# Shaping a minibinder for a MarR family regulator

The binder covers a helical face and the neighbouring strands of its target, a MarR family EPS-associated transcriptional regulator from Pseudomonadota. This surface mixes hydrophobic side chains with lysines and exposed backbone. All structures and binding outcomes here are computed predictions, and none has been measured.

Target sequence: MTPAEQVHLRILRIVEEEPQINQRQLAERLGASLGKTNYLLKALLNKGYIKAGSFLRAEDKLKYAYLLTPEGLGAKLRLTRNYLARKEEEYVAMKVEIERMRAELAAQDDQGKETKH

Starting binder, 74 residues: MLLERFEEALEQFRRDNGFTFDDDAFDDDSDRQLQELNRNFMDEFLAQGGDISGYSEEEQNLFFLLFAFYLDLQ

Predicted starting complex, target first:
């Protein structure tokens, strides 16, 4: 999973959770500049994963929302599955390493007990 | 056409700064350049009347994205 795919997944999750988020708030959530955030949103729009549109309140049209398309939801689910698979592999590898380190320390403790100074 | 000129300018911005939209980090100078490019586009579009009715649904979605960004710059 590439860094770009990770950022895309984060944006798709945030937009689904908070469709009316403005770009300054999204930039803060991402830890990115306002310009980069707009650029990333444009990329997702071009991929067909999101739509940008206005919604009406009684008195104005200045509120905007981002909506996941069916393609965007599919991408979010695919990227989530790929991320989970990678994390599960990392978990197994970390578990093996921890057990190896525990065995090493147990062996050293036995040797230390036999050594007298 | 204004939209086509904007898209060409954005591609030139990508080439000049040596990054892709997927994984490049923006520095402050690149961020300011992008903000100026978007502001200049929207200023010209609004000066011409701001009419999106002749654009496709996909193009109108892009205009909404750029206008939301423009409002955040003000």

Each design makes substitutions in the baseline, the best binder so far, and is compared with it.

## Design 1

Is Arg14→Ala with Ala68→Asn an improvement or a regression? Neither; predicted binding is on par, and the start remains the baseline. Position 14, in binder helix 1, gives up a hydrogen bond to target Tyr39, while position 68, in helix 3, gains one to target Ser54. The two changes may offset each other, or both may matter little.

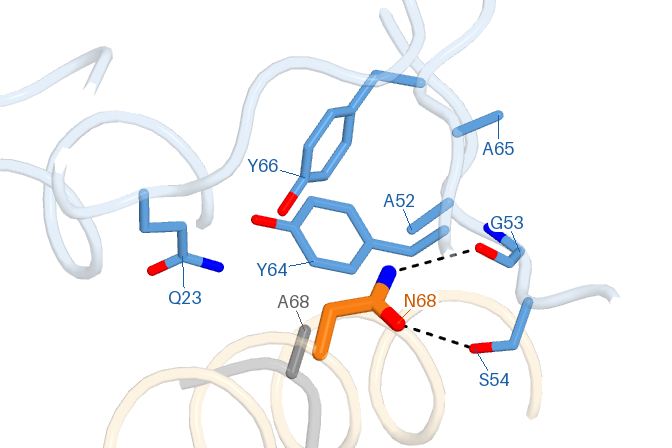
Ala68→Asn near target Ser54 and Tyr64, with the old side chain gray, the new one orange and target residues blue. The close-ups each come from a single predicted structure, whose polar contacts are dashed; the text counts only contacts that most of the models share.

## Design 2

Would you expect Phe21→Ser with Leu65→Ala to destabilise the complex? Yes, it is predicted to be less stable, and the pair is dropped. In the baseline, the binder's loop residue Phe21 rests on target Tyr39 and Ala43, and its helix 3 residue Leu65 on target Leu41, Lys42 and Tyr66. The variant cannot be placed reliably. Lost hydrophobic bulk is a plausible cause, but neither substitution can be blamed alone.

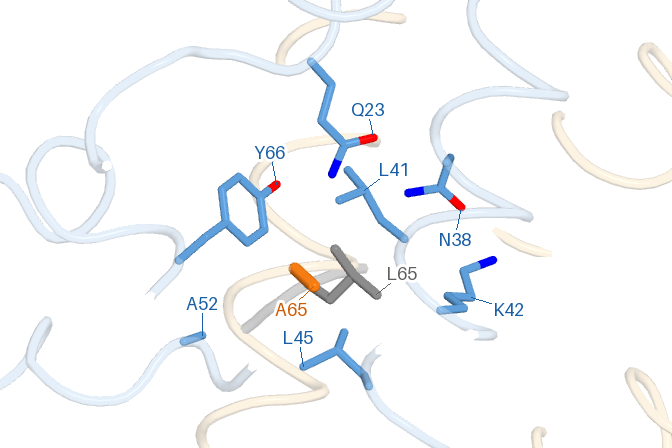
Leu65→Ala beside target Leu41, Lys42 and Tyr66.

## Design 3

Does Leu65→Arg impair binding? Yes, predicted binding is impaired, so leucine stays. No dependable arrangement of the complex emerges. A charged side chain probably suits the hydrophobic patch around target Leu41 and Tyr66 poorly, especially with the positive target Lys42 alongside.

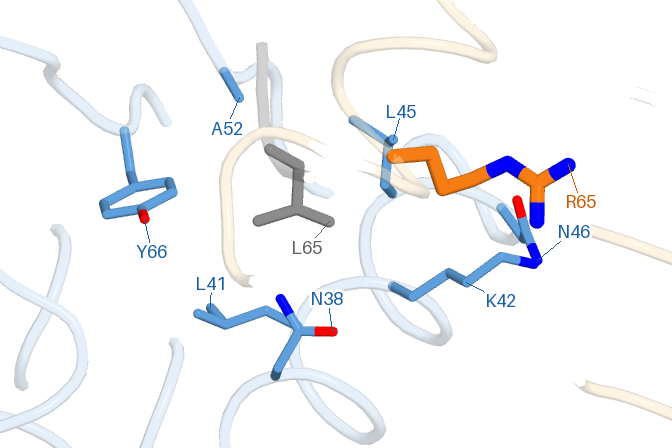
Leu65→Arg laid onto the baseline pose, near target Leu41, Lys42 and Tyr66.

## Design 4

Is Phe21→Tyr with Phe69→His a step forward or back? Neither; computed binding is similar, and the baseline stands. Binder Tyr21 only grazes target Tyr39. In helix 3, binder His69 keeps contact with target Leu34 and Asn38 but leaves Gly35. A new hydrogen bond between binder Asn38 and target Asn38 may compensate.

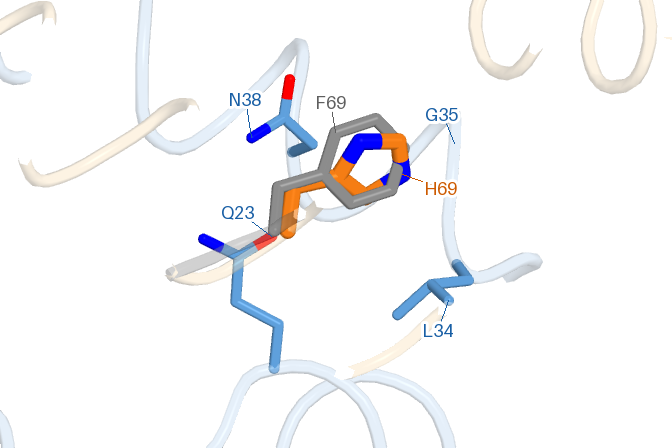
Phe69→His beside target Leu34, Gly35 and Asn38.

## Design 5

Would Leu65→Phe destabilise the complex? No, predicted stability stays about the same, and the baseline is kept. The ring retains leucine's packing partners and reaches target Asn38, but the backbone hydrogen bond to target Gln23 disappears. Contacts elsewhere are both gained and lost, suggesting an even trade.

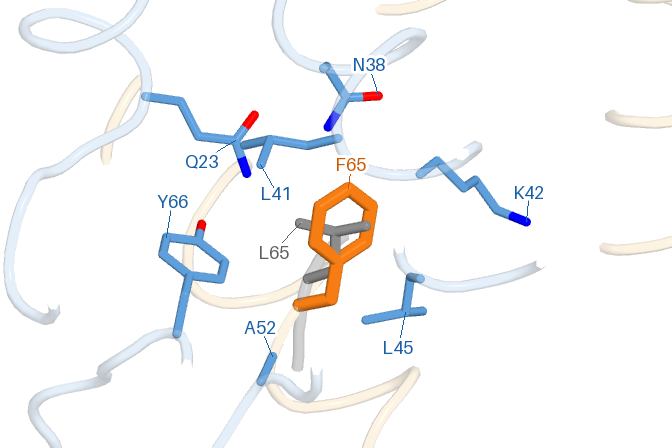
Leu65→Phe among target Asn38, Leu41, Lys42 and Tyr66.

## Design 6

Do Asp22→Glu and Asn38→Leu impair binding? No; modelled binding is left intact, though neither is adopted. Glu22, in a binder loop, just brushes target Ala4, and Leu38, in binder helix 2, settles against target Asn38. These small additions apparently count for little.

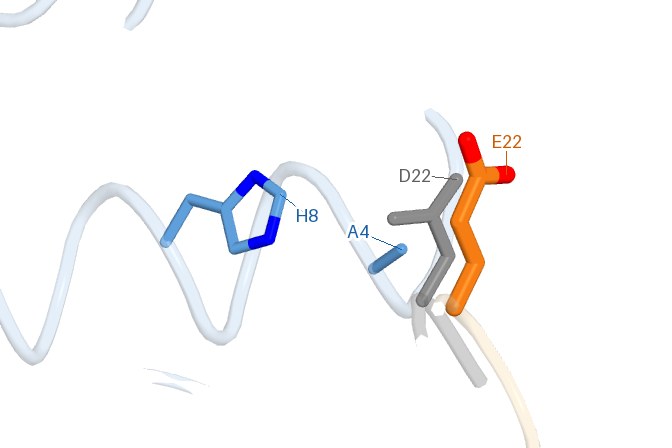
Asp22→Glu near target Ala4 and His8.

## Design 7

Is Leu71→Met an improvement or a regression? Neither; it is predicted to bind comparably, and leucine stays. This helix 3 position only skims target Leu62 and Tyr64, and methionine makes no lasting contact, so little seems to be at stake.

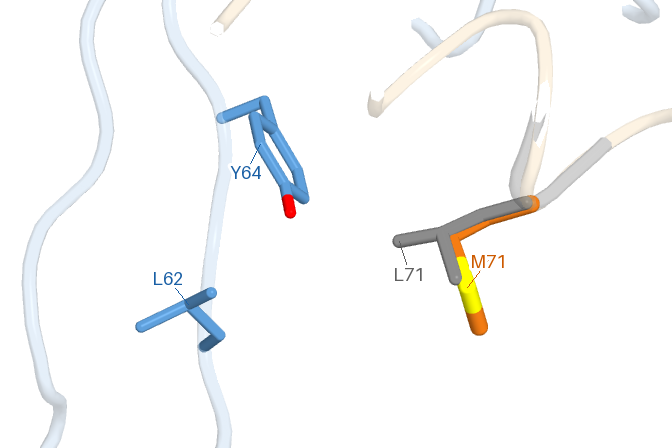
Leu71→Met near target Leu62 and Tyr64.

## Design 8

Would you expect Phe64→Glu to destabilise the complex? No, it is predicted to be far more stable, and this becomes the baseline. The phenylalanine, in binder helix 3, lies against target Ala52, Gly53 and Tyr64. Glutamate instead follows the target loop from Gly53 to Leu56, hydrogen bonding to the backbone of Phe55 and Leu56.

A carboxylate can accept hydrogen bonds from backbone NH groups, which probably anchors this loop. Other contacts form too: binder Ile52 meets target Leu56, binder Phe67 meets target Phe55, and binder Glu7 makes a salt bridge with target Lys42.

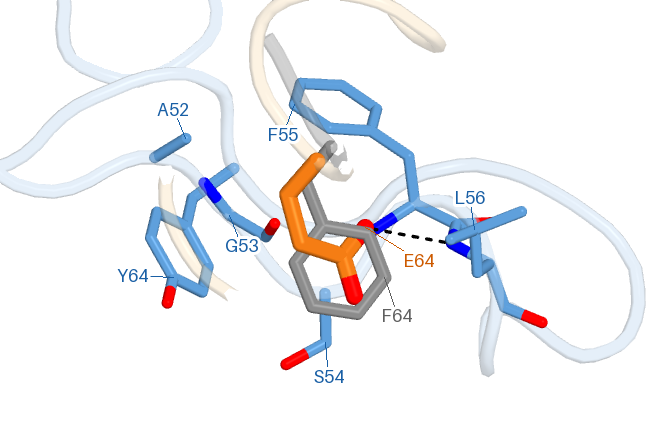
Phe64→Glu beside target Gly53, Ser54, Phe55, Leu56 and Tyr64.

## Design 9

Does Phe21→Ser alone impair binding? No, it improves predicted binding and is carried forward. The ring's packing against target Tyr39 is lost, and serine hardly reaches the target. However, neighbouring binder Asp22 now hydrogen bonds to target His8 and, through its backbone, to target Lys36. The smaller residue may let the binder loop settle differently. This also points to Leu65→Ala as the likelier problem in design 2, although the baseline differs.

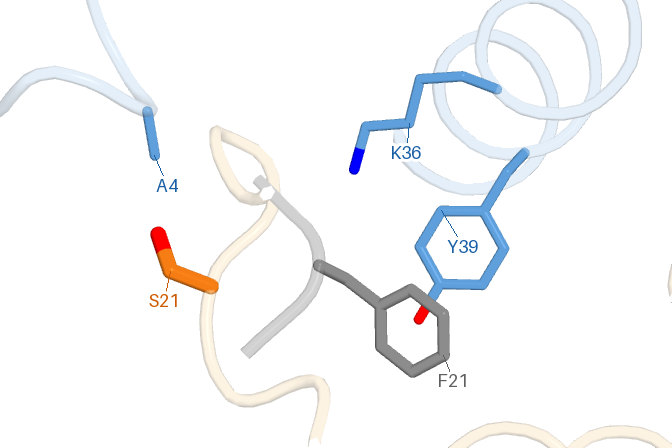
Phe21→Ser near target Ala4, Lys36 and Tyr39.

## Design 10

Are Asn61→Gln, Phe67→Tyr and Ala68→Gly together a gain or a loss? Neither; expected binding is on par, and the baseline holds. In binder helix 3, Gln61 preserves the hydrogen bond to the backbone of target Ala52, and Tyr67 still covers target Phe55 and Leu56. Binder Gly68 largely lets go of target Phe55, but binder Leu71 picks it up.

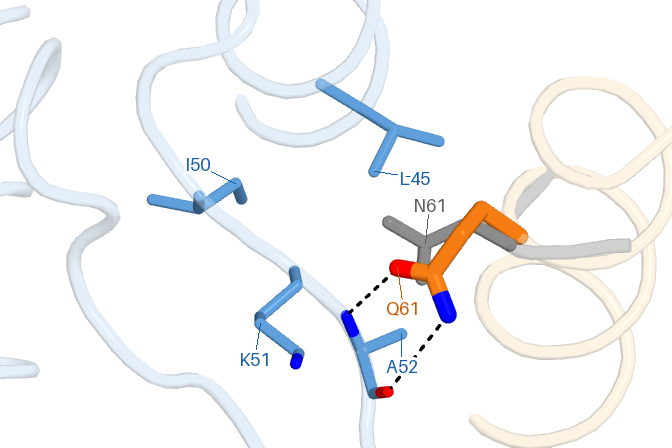
Asn61→Gln beside target Leu45, Lys51 and Ala52.

## Design 11

Would Leu66→Tyr with Phe67→Tyr destabilise the complex? No, the modelled complex is stabilised, and both join the baseline. Binder Leu66 scarcely reaches target Asn38, whereas tyrosine lies against target Lys42 and hydrogen bonds to it. Position 67 keeps its partners, while some packing elsewhere on target Tyr39 and Lys42 is lost. The new lysine contact is a plausible explanation, though it is not tested alone.

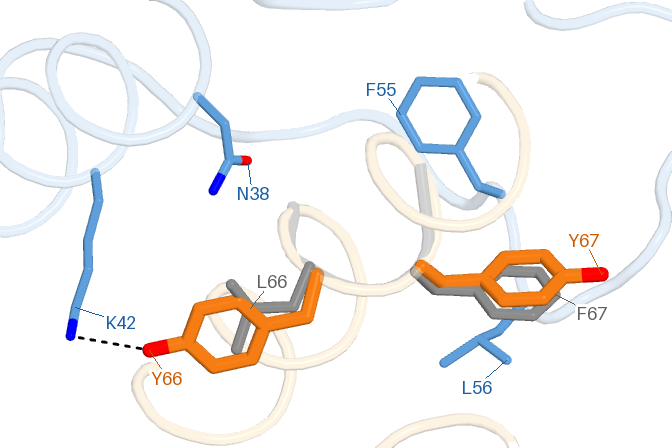
Leu66→Tyr and Phe67→Tyr with target Asn38, Lys42, Phe55 and Leu56.

## Design 12

Do Glu7→Asp, Leu65→Phe and Tyr67→Phe impair binding? No, computed binding improves, and all three are kept. The shorter Asp7, in binder helix 1, loses the salt bridge to target Lys42. Positions 65 and 67 keep their partners, and binder Leu34 regains target Tyr39. The contacts alone do not explain the gain, though a ring at 65 may fill its patch more fully.

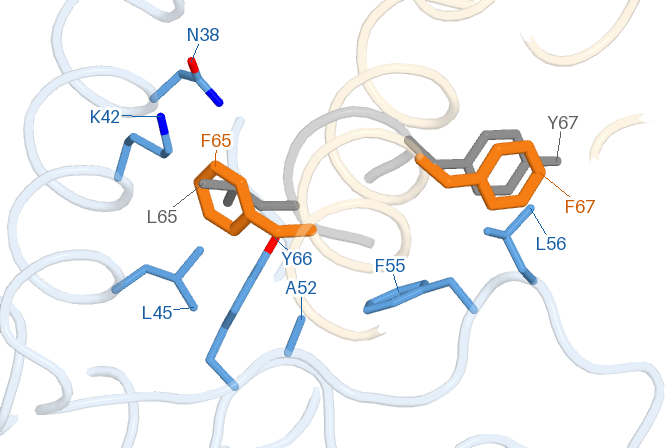
Leu65→Phe and Tyr67→Phe with target Lys42, Leu45, Phe55, Leu56 and Tyr66.

## Design 13

Is Asp31→Lys an improvement or a regression? A large regression in predicted binding, so aspartate stays. From binder helix 2, Asp31 hydrogen bonds to target Ser33 and the backbone of target Gly35 and Lys36. This is the start of a target helix, where free NH groups favor a negative charge. Lysine presumably cannot fill that role, and the variant has no reliable docked position.

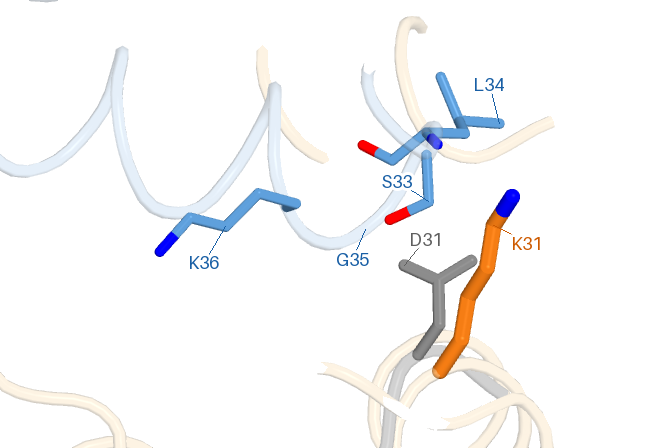
Asp31→Lys laid onto the baseline pose, beside target Ser33, Gly35 and Lys36.

## Design 14

Would you expect Phe65→Leu to destabilise the complex? Yes, predicted stability falls, and phenylalanine is retained. Both side chains touch target Leu41, Lys42, Leu45 and Tyr66, so the difference may lie in how snugly they fit. The two are level in design 5, which suggests that the ring's advantage depends on the surrounding interface.

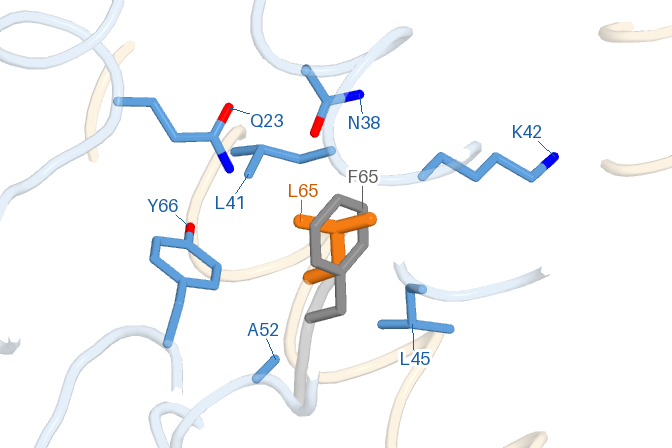
Phe65→Leu among target Leu41, Lys42, Leu45 and Tyr66.

## Design 15

Does Glu64→Leu impair binding? Yes, predicted binding is severely impaired, and glutamate stays. Leucine's side chain cannot hydrogen bond to the backbone of target Phe55 and Leu56, and it rests on target Tyr64 instead. Binder Ile52 and Phe67 also lose the target loop. With both leucine and phenylalanine faring much worse here, the polar bonds appear to organise this region.

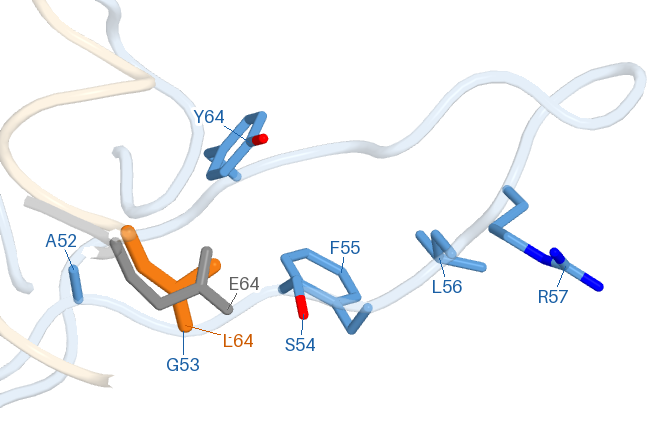
Glu64→Leu near target Ser54, Phe55, Leu56 and Tyr64.

## Design 16

Are Ile52→Leu, Phe63→Tyr and Leu73→Tyr a step forward or back? A step back in modelled binding, and none is kept. Leu52, in a binder loop, holds target Leu56 and adds Arg57, while both tyrosines remain at the fringe. Binder Leu34 loses target Tyr39 and binder Leu62 loses target Lys42. Those losses may matter, but cannot be traced to one substitution.

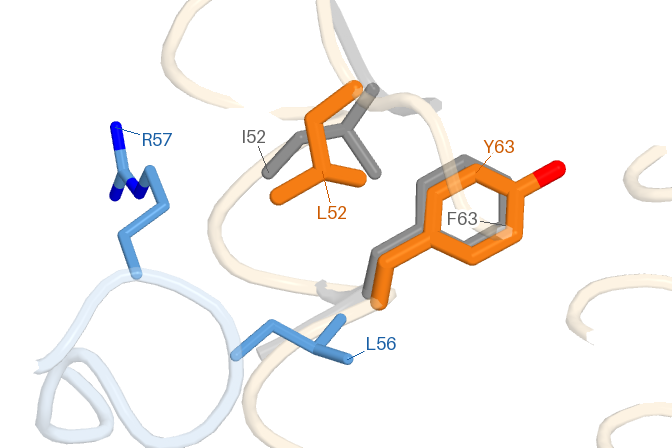
Ile52→Leu and Phe63→Tyr near target Leu56 and Arg57.

## Design 17

Would Ala47→Ser with Phe65→Ala destabilise the complex? Yes, it is predicted to be far less stable, and the baseline stands. The variant cannot be positioned with confidence. Ala47, in binder helix 2, has no consistent target contact, so removing the ring from the patch around target Leu41 and Leu45 is the likelier cause.

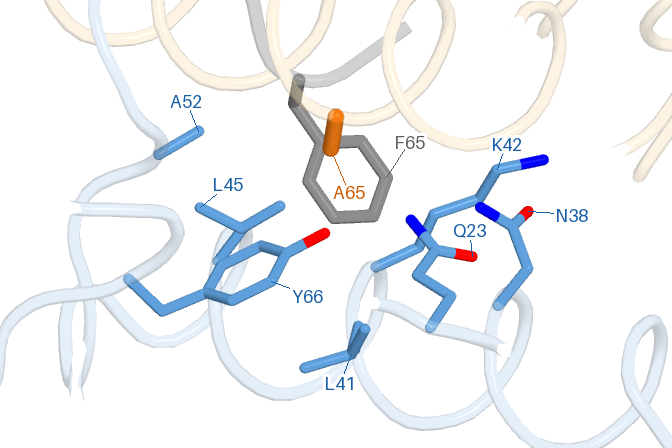
Phe65→Ala among target Leu41, Lys42, Leu45 and Tyr66.

## The best design

Design 12 ranks highest, with predicted binding far better than the start and a confidently modelled interface. It carries Glu7→Asp, Phe21→Ser, Phe64→Glu, Leu65→Phe and Leu66→Tyr.

Final sequence: MLLERFDEALEQFRRDNGFTSDDDAFDDDSDRQLQELNRNFMDEFLAQGGDISGYSEEEQNLFEFYFAFYLDLQ

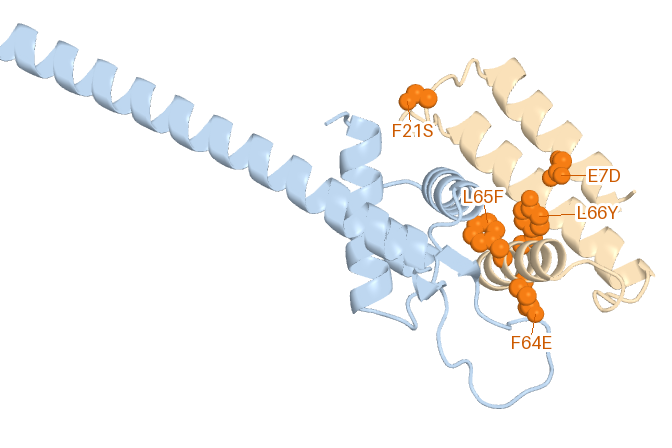
The final complex, with the target pale blue, the binder pale orange and side chains that differ from the start as orange spheres.

## What this target wants from a binder

The predictions favor two acidic anchors facing target backbone: binder Asp31 at the start of a target helix, and binder Glu64 against the loop bearing target Phe55 and Leu56. They also favor a large hydrophobic residue at binder position 65, with phenylalanine preferred in the final setting, against target Leu41, Lys42, Leu45 and Tyr66.

Around this core, the best-ranked designs have an aromatic ring at binder position 67 over the target loop and a tyrosine at 66 that bonds to target Lys42. A small serine at 21 appears to let binder Asp22 reach target His8.

The predictions argue against lysine at binder position 31, hydrophobic residues at 64, and arginine or, probably, alanine at 65. Substitutions at the fringe, such as position 71, offer little predicted benefit.